Student: The target is a KTSC domain-containing protein from Methanobrevibacter arboriphilus, possibly a single domain of it: MDRVPVNSKDLASVGYDPITQTLEVELLNKKIYHFYGVSNADHEDLLSADSHGTYFSKYIKEKYPYKKL

The starting binder is a nanobody: QVQLVESGGGLVQAGGSLRLSCAASGFTSDYVNLAWFRRAPGKEREFVAAISGVYDTPYYTDSVKGRFTISRDHAKNTVSLQMNSLRPEDTAVYYCARFLRLRYYDSESNVKYWGQGTRVTVSA

Modelled complex:
């Protein structure tokens, strides 16, 4: 999955597959997670946000099932 | 500094066209959700059109569908509103807006930053 870098103190890069609705998140410590069932709107709003880390913590991290890679 | 700078307003006869532009700068993201709102004299500010940050999905208020087109130029970091078949009731100050959540794209309370506005006057 291709990821784009983000300017954040928490996240290094973000990728999204709209077919599988899978969000891939790389943290600054190089850990990679997959979040499942993430809507297109949550993906767009995460990338649009003024603080990617705040958006991630508020709307994604605790709402969607995930797997650490 | 976050800045939204509108241009392209002016005086036009009914049935005419104008193209508004909004130059967006100072954001930490390249994928910002952006919109146009307008305020007619003596009226409240109302939603006109929005464009999503990643997929460039357009949204329009009903009264402008088929006449107005919102688009984004990623190379220039600008959003444009092409306004065709203009009517006197389109007369307003048009504001570029940075909004937060796509779910609330038409809500003024979801807007975090406003431009200064550009005046559009449509004469009969």
């Amino acid at each position: 999955m291709d990821r784009v870098p983000v300017n954040s103190k928490d996240l290094a890069s973000v990728g999204y597959d709209p077919i599988t609705q899978t969000l891939e998140v790389e943290l600054l410590n190089k850990k990679i997670y997959h979040f499942y069932g993430v809507s297109n709107a949550d993906h767009e709003d995460l990338l649009s946000a003024d603080s990617h880390g705040t958006y991630f913590s508020k709307y994604i991290k605790e709402k969607y099932p995930y797997k650490k890679l | 500094q976050v800045q939204l700078v509108e241009s392209g307003g002016g005086l036009v006869q009914a049935g005419g066209s104008l193209r508004l532009s909004c130059a967006a700068s100072g954001f930490t993201s390249d994928y910002v959700n952006l919109a146009w709102f307008r305020r007619a004299p003596g009226k409240e500010r109302e939603f006109v059109a929005a464009i999503s940050g990643v997929y460039d999905t357009p949204y329009y208020t009903d009264s402008v569908k088929g006449r107005f087109t919102i688009s984004r130029d990623h190379a220039k970091n600008t959003v444009s509103l092409q306004m065709n078949s203009l009517r006197p009731e389109d007369t307003a100050v048009y504001y570029c807006a940075r909004f937060l959540r796509l779910r609330y794209y038409d809500s003024e309370s979801n807007v975090k930053y406003w431009g200064q506005g550009t005046r559009v006057t449509v004469s009969a």

Where does it sit?

Tutor: Mainly against a helix carrying the target's Glu44, Asp45, Leu47 and Ser48, and the following loop with Asp50. Numbering is sequential along each chain, with no antibody scheme. However plausible, these structures and binding effects are computed, not measured.

Student: What happens with Ser29 to Arg, in the binder's CDR1?

Tutor: Ser29 hydrogen-bonds to the target's Leu47 backbone and rests against Ser48. Predicted affinity decreases relative to the parent, meaning the best design so far. Arg29 cannot be placed reliably, but its bulk may not suit this close approach.

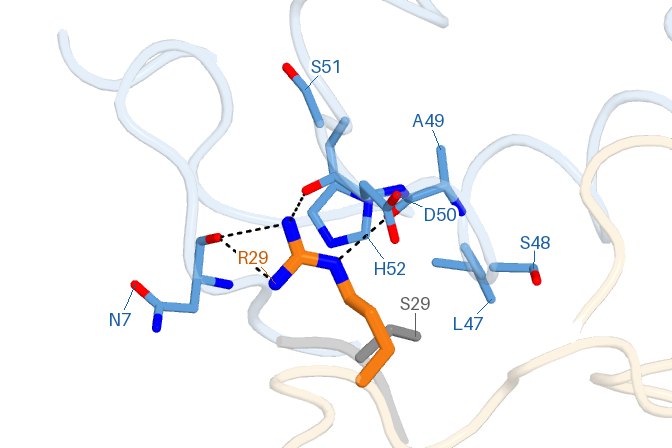
Ser29 (gray) to Arg (orange), with target residues including Leu47, Ser48 and Asp50 in blue. Throughout, dashed lines are the polar contacts of just the one model drawn; only those that persist from model to model count as bonds in the text.

Student: And Arg98 to Leu, in CDR3?

Tutor: Arg98 forms a salt bridge with target Asp50 and hydrogen-bonds to the side chain and backbone of target Ser48. The variant comes out far behind in the prediction. Its pose is uncertain, but leucine's side chain offers neither charge nor hydrogen bonds, which probably explains the loss.

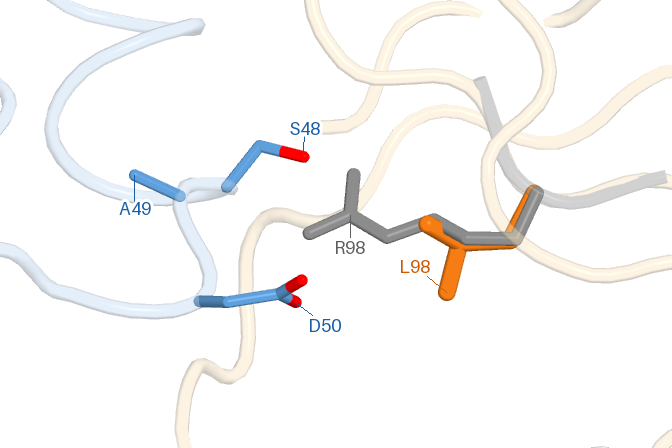
Arg98 to Leu, overlaid on the parent's pose beside target Ser48, Ala49 and Asp50.

Student: What about Tyr55 to Ser in CDR2 with Leu102 to Lys in CDR3?

Tutor: Binder Tyr55 lies against target Asn40 and Glu44 and hydrogen-bonds to His43, while Leu102 touches target Ala41, Glu44 and Asp45. Predicted affinity is about unchanged, so the parent stays. Ser55 hardly reaches the target, and binder Asn33 and Ser52 lose hydrogen bonds, but Lys102 gains a salt bridge to target Glu44 that may compensate.

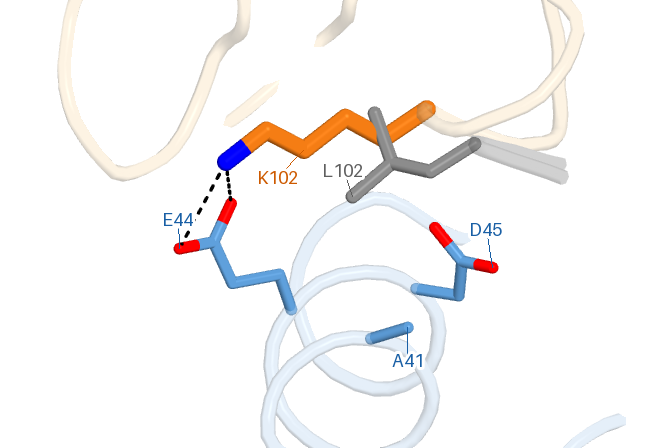
Leu102 to Lys, with target Ala41, Glu44 and Asp45.

Student: How does Val32 to Ile, in CDR1, fare?

Tutor: Val32 only grazes target Ser48. The variant is roughly level by the score and is not kept. Isoleucine makes the same faint contact, so its extra carbon seems to add little here.

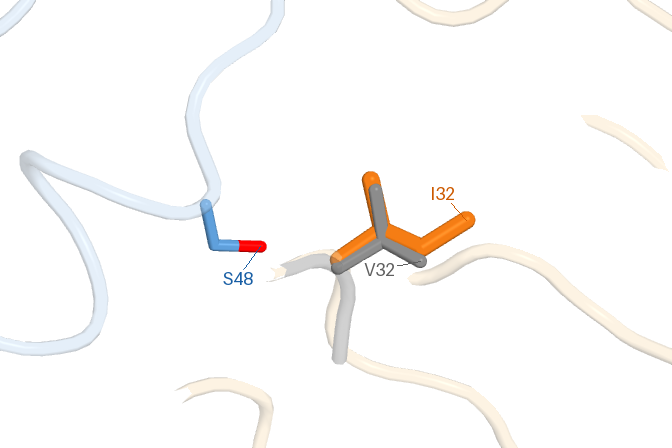
Val32 to Ile, beside target Ser48.

Student: And Leu102 to Tyr?

Tutor: Leu102 sits over target Ala41, Glu44 and Asp45. This one is inferior by the score. Tyrosine adds a hydrogen bond to target Asn40, but binder Asn33, Ser52 and Val54 lose bonds to those acidic residues. Accommodating the rigid ring may disturb its neighbors.

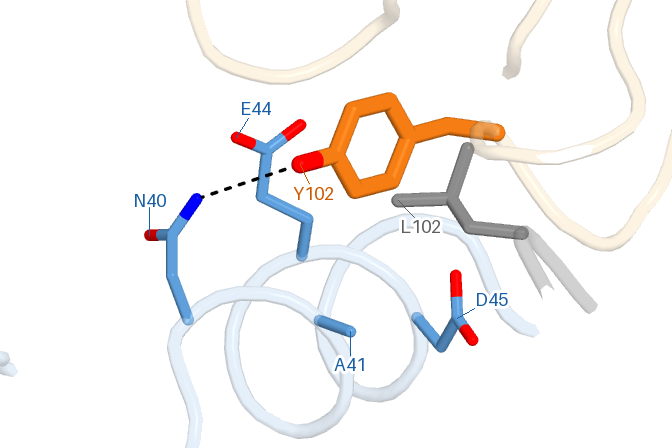
Leu102 to Tyr, with target Asn40, Ala41, Glu44 and Asp45.

Student: What of Tyr31 to Phe in CDR1 with Ser52 to Gly in CDR2?

Tutor: Tyr31 contacts target Val4 and Leu47, and Ser52 hydrogen-bonds to target Glu44. The pair comes out behind in the prediction. Phe31 preserves the ring's contacts, whereas Gly52 has no hydroxyl to offer the carboxylate. That points toward position 52, though neither edit is isolated.

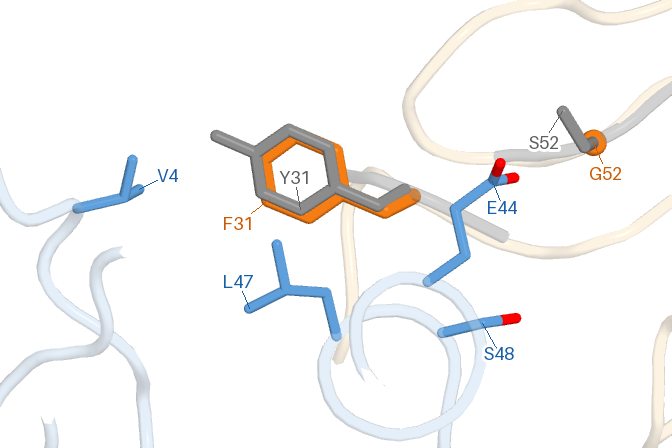
Tyr31 to Phe and Ser52 to Gly, with target Val4, Glu44, Leu47 and Ser48.

Student: Suppose Tyr55 to Ser comes with Leu100 to His, in CDR3?

Tutor: Binder Tyr55 spans target Asn40, His43 and Glu44, while Leu100 just brushes target Asp45. Predicted affinity decreases. Ser55 hydrogen-bonds to Glu44 but gives up the ring's contacts, and His100 remains peripheral. The lost packing may go uncompensated here, although His100 could also contribute.

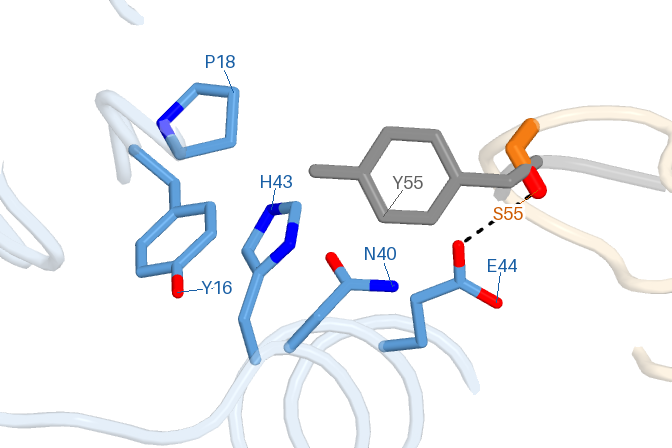
Binder Tyr55 to Ser, near target Asn40, His43 and Glu44.

Student: What does Val54 to Tyr do in CDR2?

Tutor: Val54 leans on target Glu44 and Leu47, its backbone bonding to Glu44. Predicted affinity increases, and this variant becomes the parent. Tyr54 keeps those contacts, and both it and binder Tyr55 now press against target His43. The broad ring probably covers helix surface that valine cannot reach.

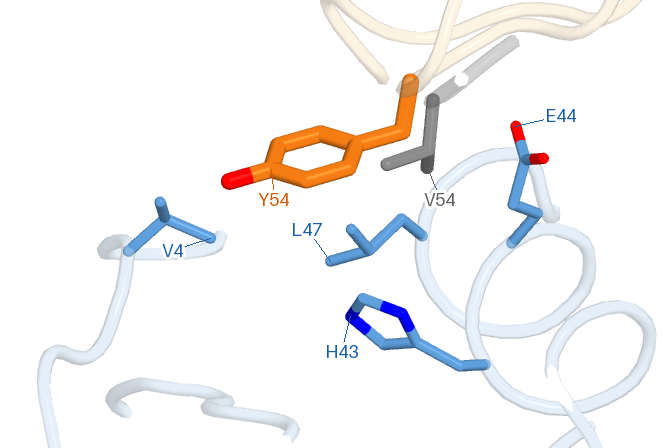
Val54 to Tyr, with target Val4, His43, Glu44 and Leu47.

Student: And Asn33 to His, in CDR1?

Tutor: Asn33 hydrogen-bonds to target Asp45 and Ser48. The variant is superior by the score, so His33 is carried forward with Tyr54. Histidine retains the Asp45 bond and the backbone bond to Ser48 while settling against target Glu44 and Ser48. A ring that both packs and hydrogen-bonds apparently outweighs some contacts lost by binder Arg101 and Leu102.

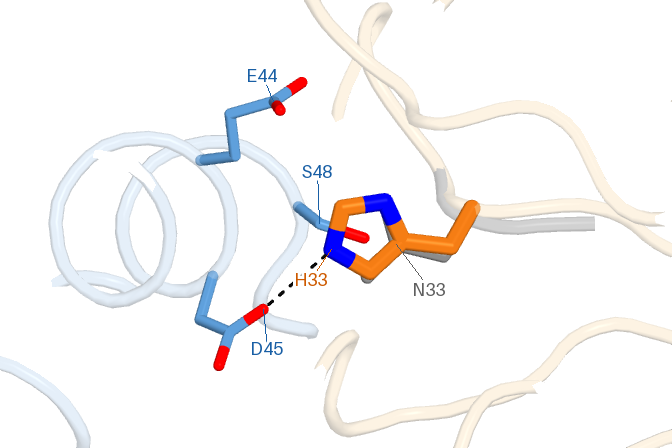
Asn33 to His, with target Glu44, Asp45 and Ser48.

Student: How about Tyr54 to Ile together with Arg101 to Gly, in CDR3?

Tutor: Tyr54 covers target Val4, His43, Glu44 and Leu47. Arg101 makes a salt bridge to target Asp45 and touches the target's own Tyr55 and Tyr59. Predicted affinity decreases sharply. Ile54 keeps most of the ring's partners, but Gly101 loses both salt bridge and packing. Arginine's removal is the likelier cause, though the edits cannot be separated.

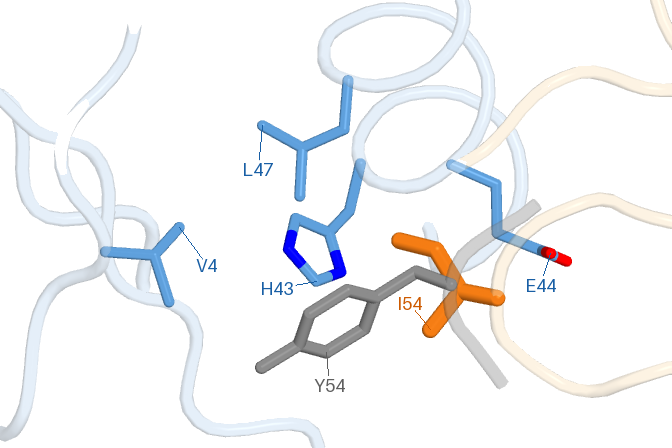
Tyr54 to Ile, with target Val4, His43, Glu44 and Leu47.

Student: What happens with Tyr31 to Thr?

Tutor: In this parent, Tyr31 rests on target Leu47. Threonine comes out behind in the prediction. It still touches Leu47 and hydrogen-bonds to its backbone, but binder Ser29 loses its own bond there and its contact with target Ser48. The smaller residue may change how the loop sits.

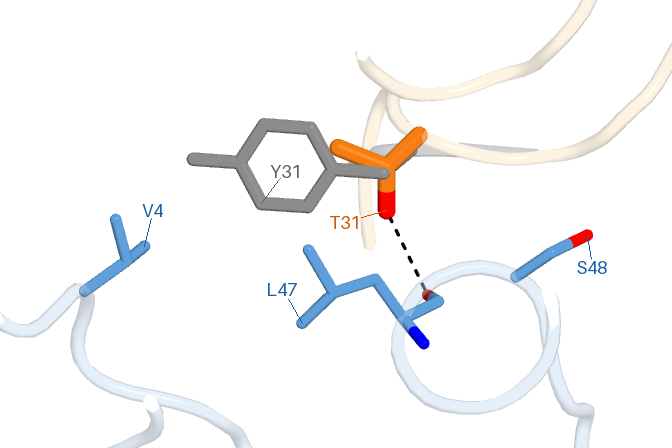
Tyr31 to Thr, with target Val4, Leu47 and Ser48.

Student: And Val32 to Ile with Leu102 to Met?

Tutor: Val32 skims target Ser48, and Leu102 now offers just a backbone hydrogen bond to target Asp45. The pair comes out ahead in the prediction, and both edits enter the parent. Their own contacts are unchanged, though binder Tyr55 gains contact with target Asn40, so the structure explains little. Ile32 alone makes no clear difference in the starting design, which hints at methionine or the combination.

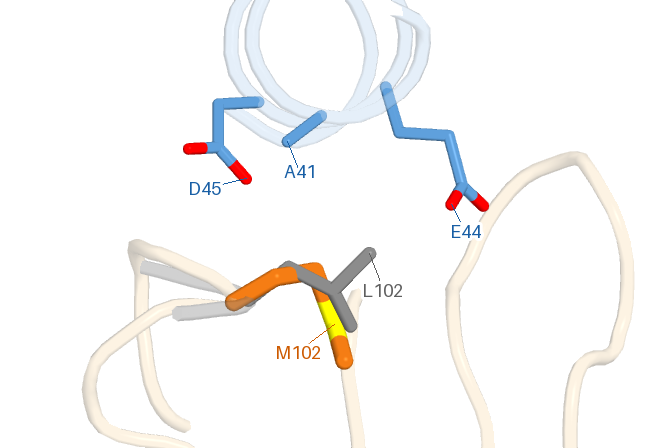
Leu102 to Met, with target Ala41, Glu44 and Asp45.

Student: What about Tyr54 to His?

Tutor: Tyr54 lies across target His43, Glu44 and Leu47. By the score, histidine is inferior. It no longer reaches His43, and binder Tyr31 loses its backbone bond to target Ser48. Like valine, it may be too small to cover this patch.

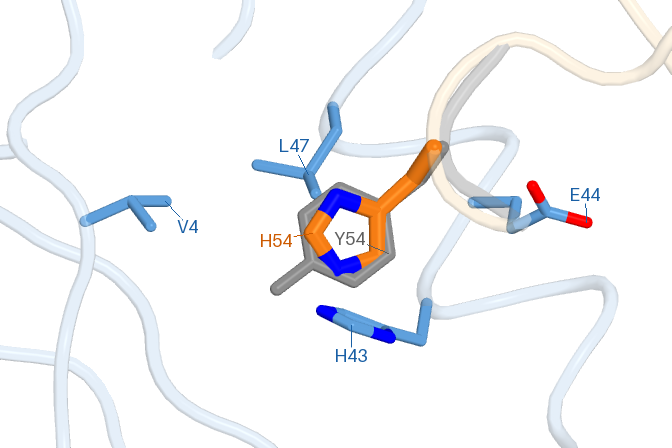
Tyr54 to His, with target Val4, His43, Glu44 and Leu47.

Student: How does His33 to Gln fare?

Tutor: His33 fits against target Glu44 and Ser48 and hydrogen-bonds to Asp45. There is a large decrease in predicted affinity. Glutamine keeps the hydrogen bonds but, like asparagine, lacks the Glu44 packing. Binder Thr28 and Tyr55 also lose hydrogen bonds, suggesting that the ring helps seat the wider interface.

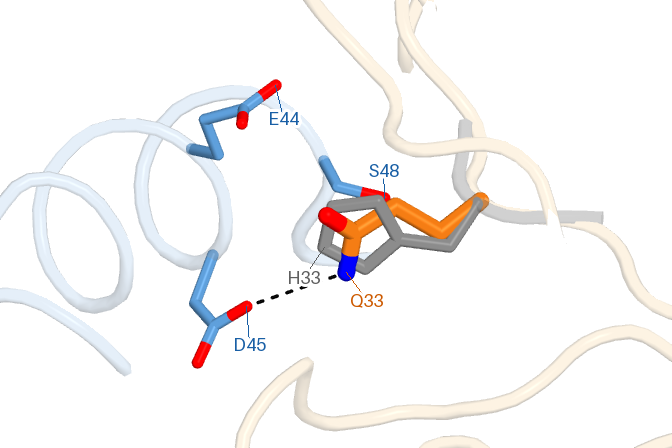
His33 to Gln, with target Glu44, Asp45 and Ser48.

Student: And Ser29 to Val?

Tutor: Ser29 still bonds to the target's Leu47 backbone and touches Ser48. This variant falls far behind in the prediction. Valine makes no lasting contact, and binder Thr28 and Tyr31 lose hydrogen bonds. Taken with the arginine result, this suggests that the position needs a small hydrogen-bond donor.

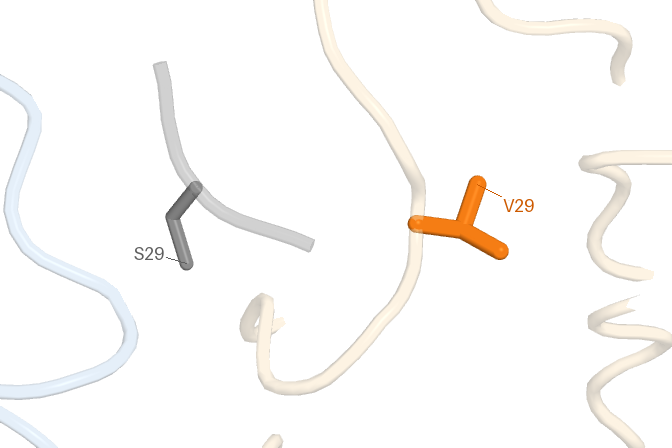
Ser29 to Val, with the parent overlaid on the variant's pose and no target residue near enough to draw.

Student: What of Phe27 to His with Thr28 to Leu, both in CDR1?

Tutor: Phe27 only brushes target Asp50, while Thr28 hydrogen-bonds to that residue's backbone and touches target Asn7. The variant is inferior by the score. His27 has no stable contact, and Leu28 scarcely meets Asp50. Losing threonine's hydroxyl is a plausible cause, but replacing Phe27 could also reshape the loop.

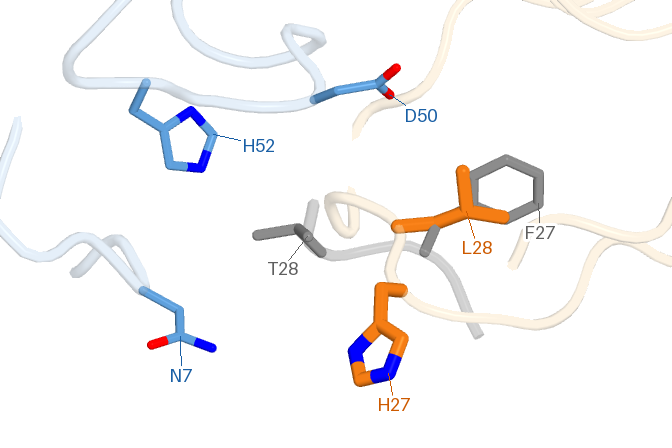
Phe27 to His and Thr28 to Leu, with target Asn7, Asp50 and His52.

Student: And Tyr31 to Val?

Tutor: Tyr31 contacts target Leu47, and its backbone bonds to target Ser48. Predicted affinity decreases. Valine keeps those interactions and also leans on Ser48, but binder Thr28 and Ser29 lose packing. As with threonine, a short branched side chain seems to unsettle the neighboring loop.

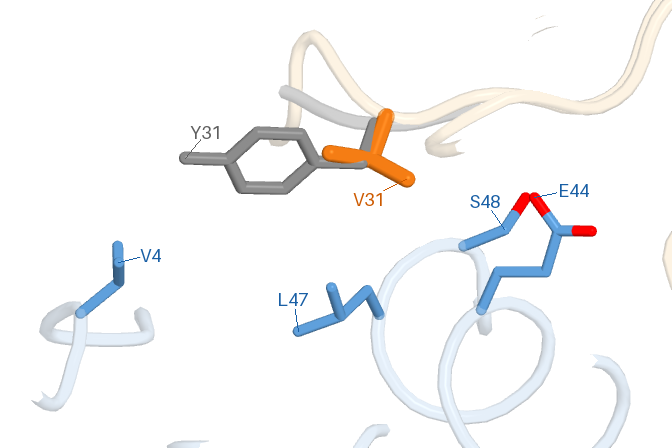
Tyr31 to Val, with target Val4, Glu44, Leu47 and Ser48.

Student: Which design is best overall?

Tutor: The one carrying Val32 to Ile, Asn33 to His, Val54 to Tyr and Leu102 to Met. It comes out far ahead of the start in the prediction, with a confidently modelled interface.

Its sequence is: QVQLVESGGGLVQAGGSLRLSCAASGFTSDYIHLAWFRRAPGKEREFVAAISGYYDTPYYTDSVKGRFTISRDHAKNTVSLQMNSLRPEDTAVYYCARFLRMRYYDSESNVKYWGQGTRVTVSA

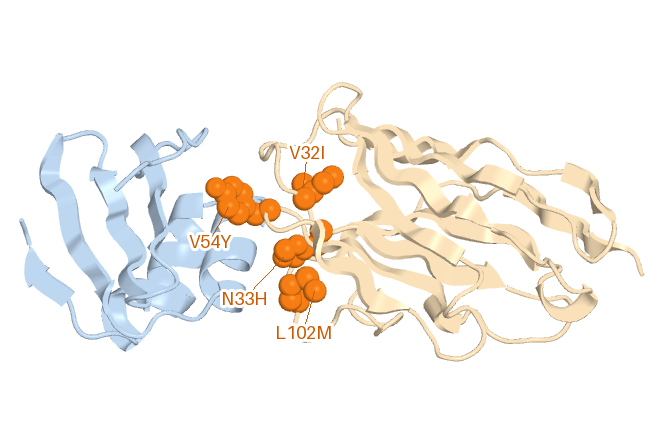
The whole final complex, with the target pale blue, the binder pale orange and the changed side chains as orange spheres.

Student: So what does this target want from a binder?

Tutor: The predictions favor positive charges and hydrogen-bond donors facing its acidic residues: binder Arg98 and Lys112 at target Asp50, binder Arg101 and His33 at target Asp45, and binder Ser52 at target Glu44. They favor rings along the helix, with histidine at binder position 33 and tyrosines at 31, 54 and probably 55. Where CDR1 meets the target's backbone, they favor small hydroxyl side chains, at Ser29 and probably Thr28. Methionine at binder position 102 does well alongside Ile32, for unclear reasons.

They argue against removing the binder's interface arginines, especially Arg98, shrinking the rings at 31 and 54, losing the ring at 33, or placing a bulky or nonpolar residue at 29 or tyrosine at 102. A new hydrogen bond is not enough to raise predicted affinity when neighboring residues give up their own.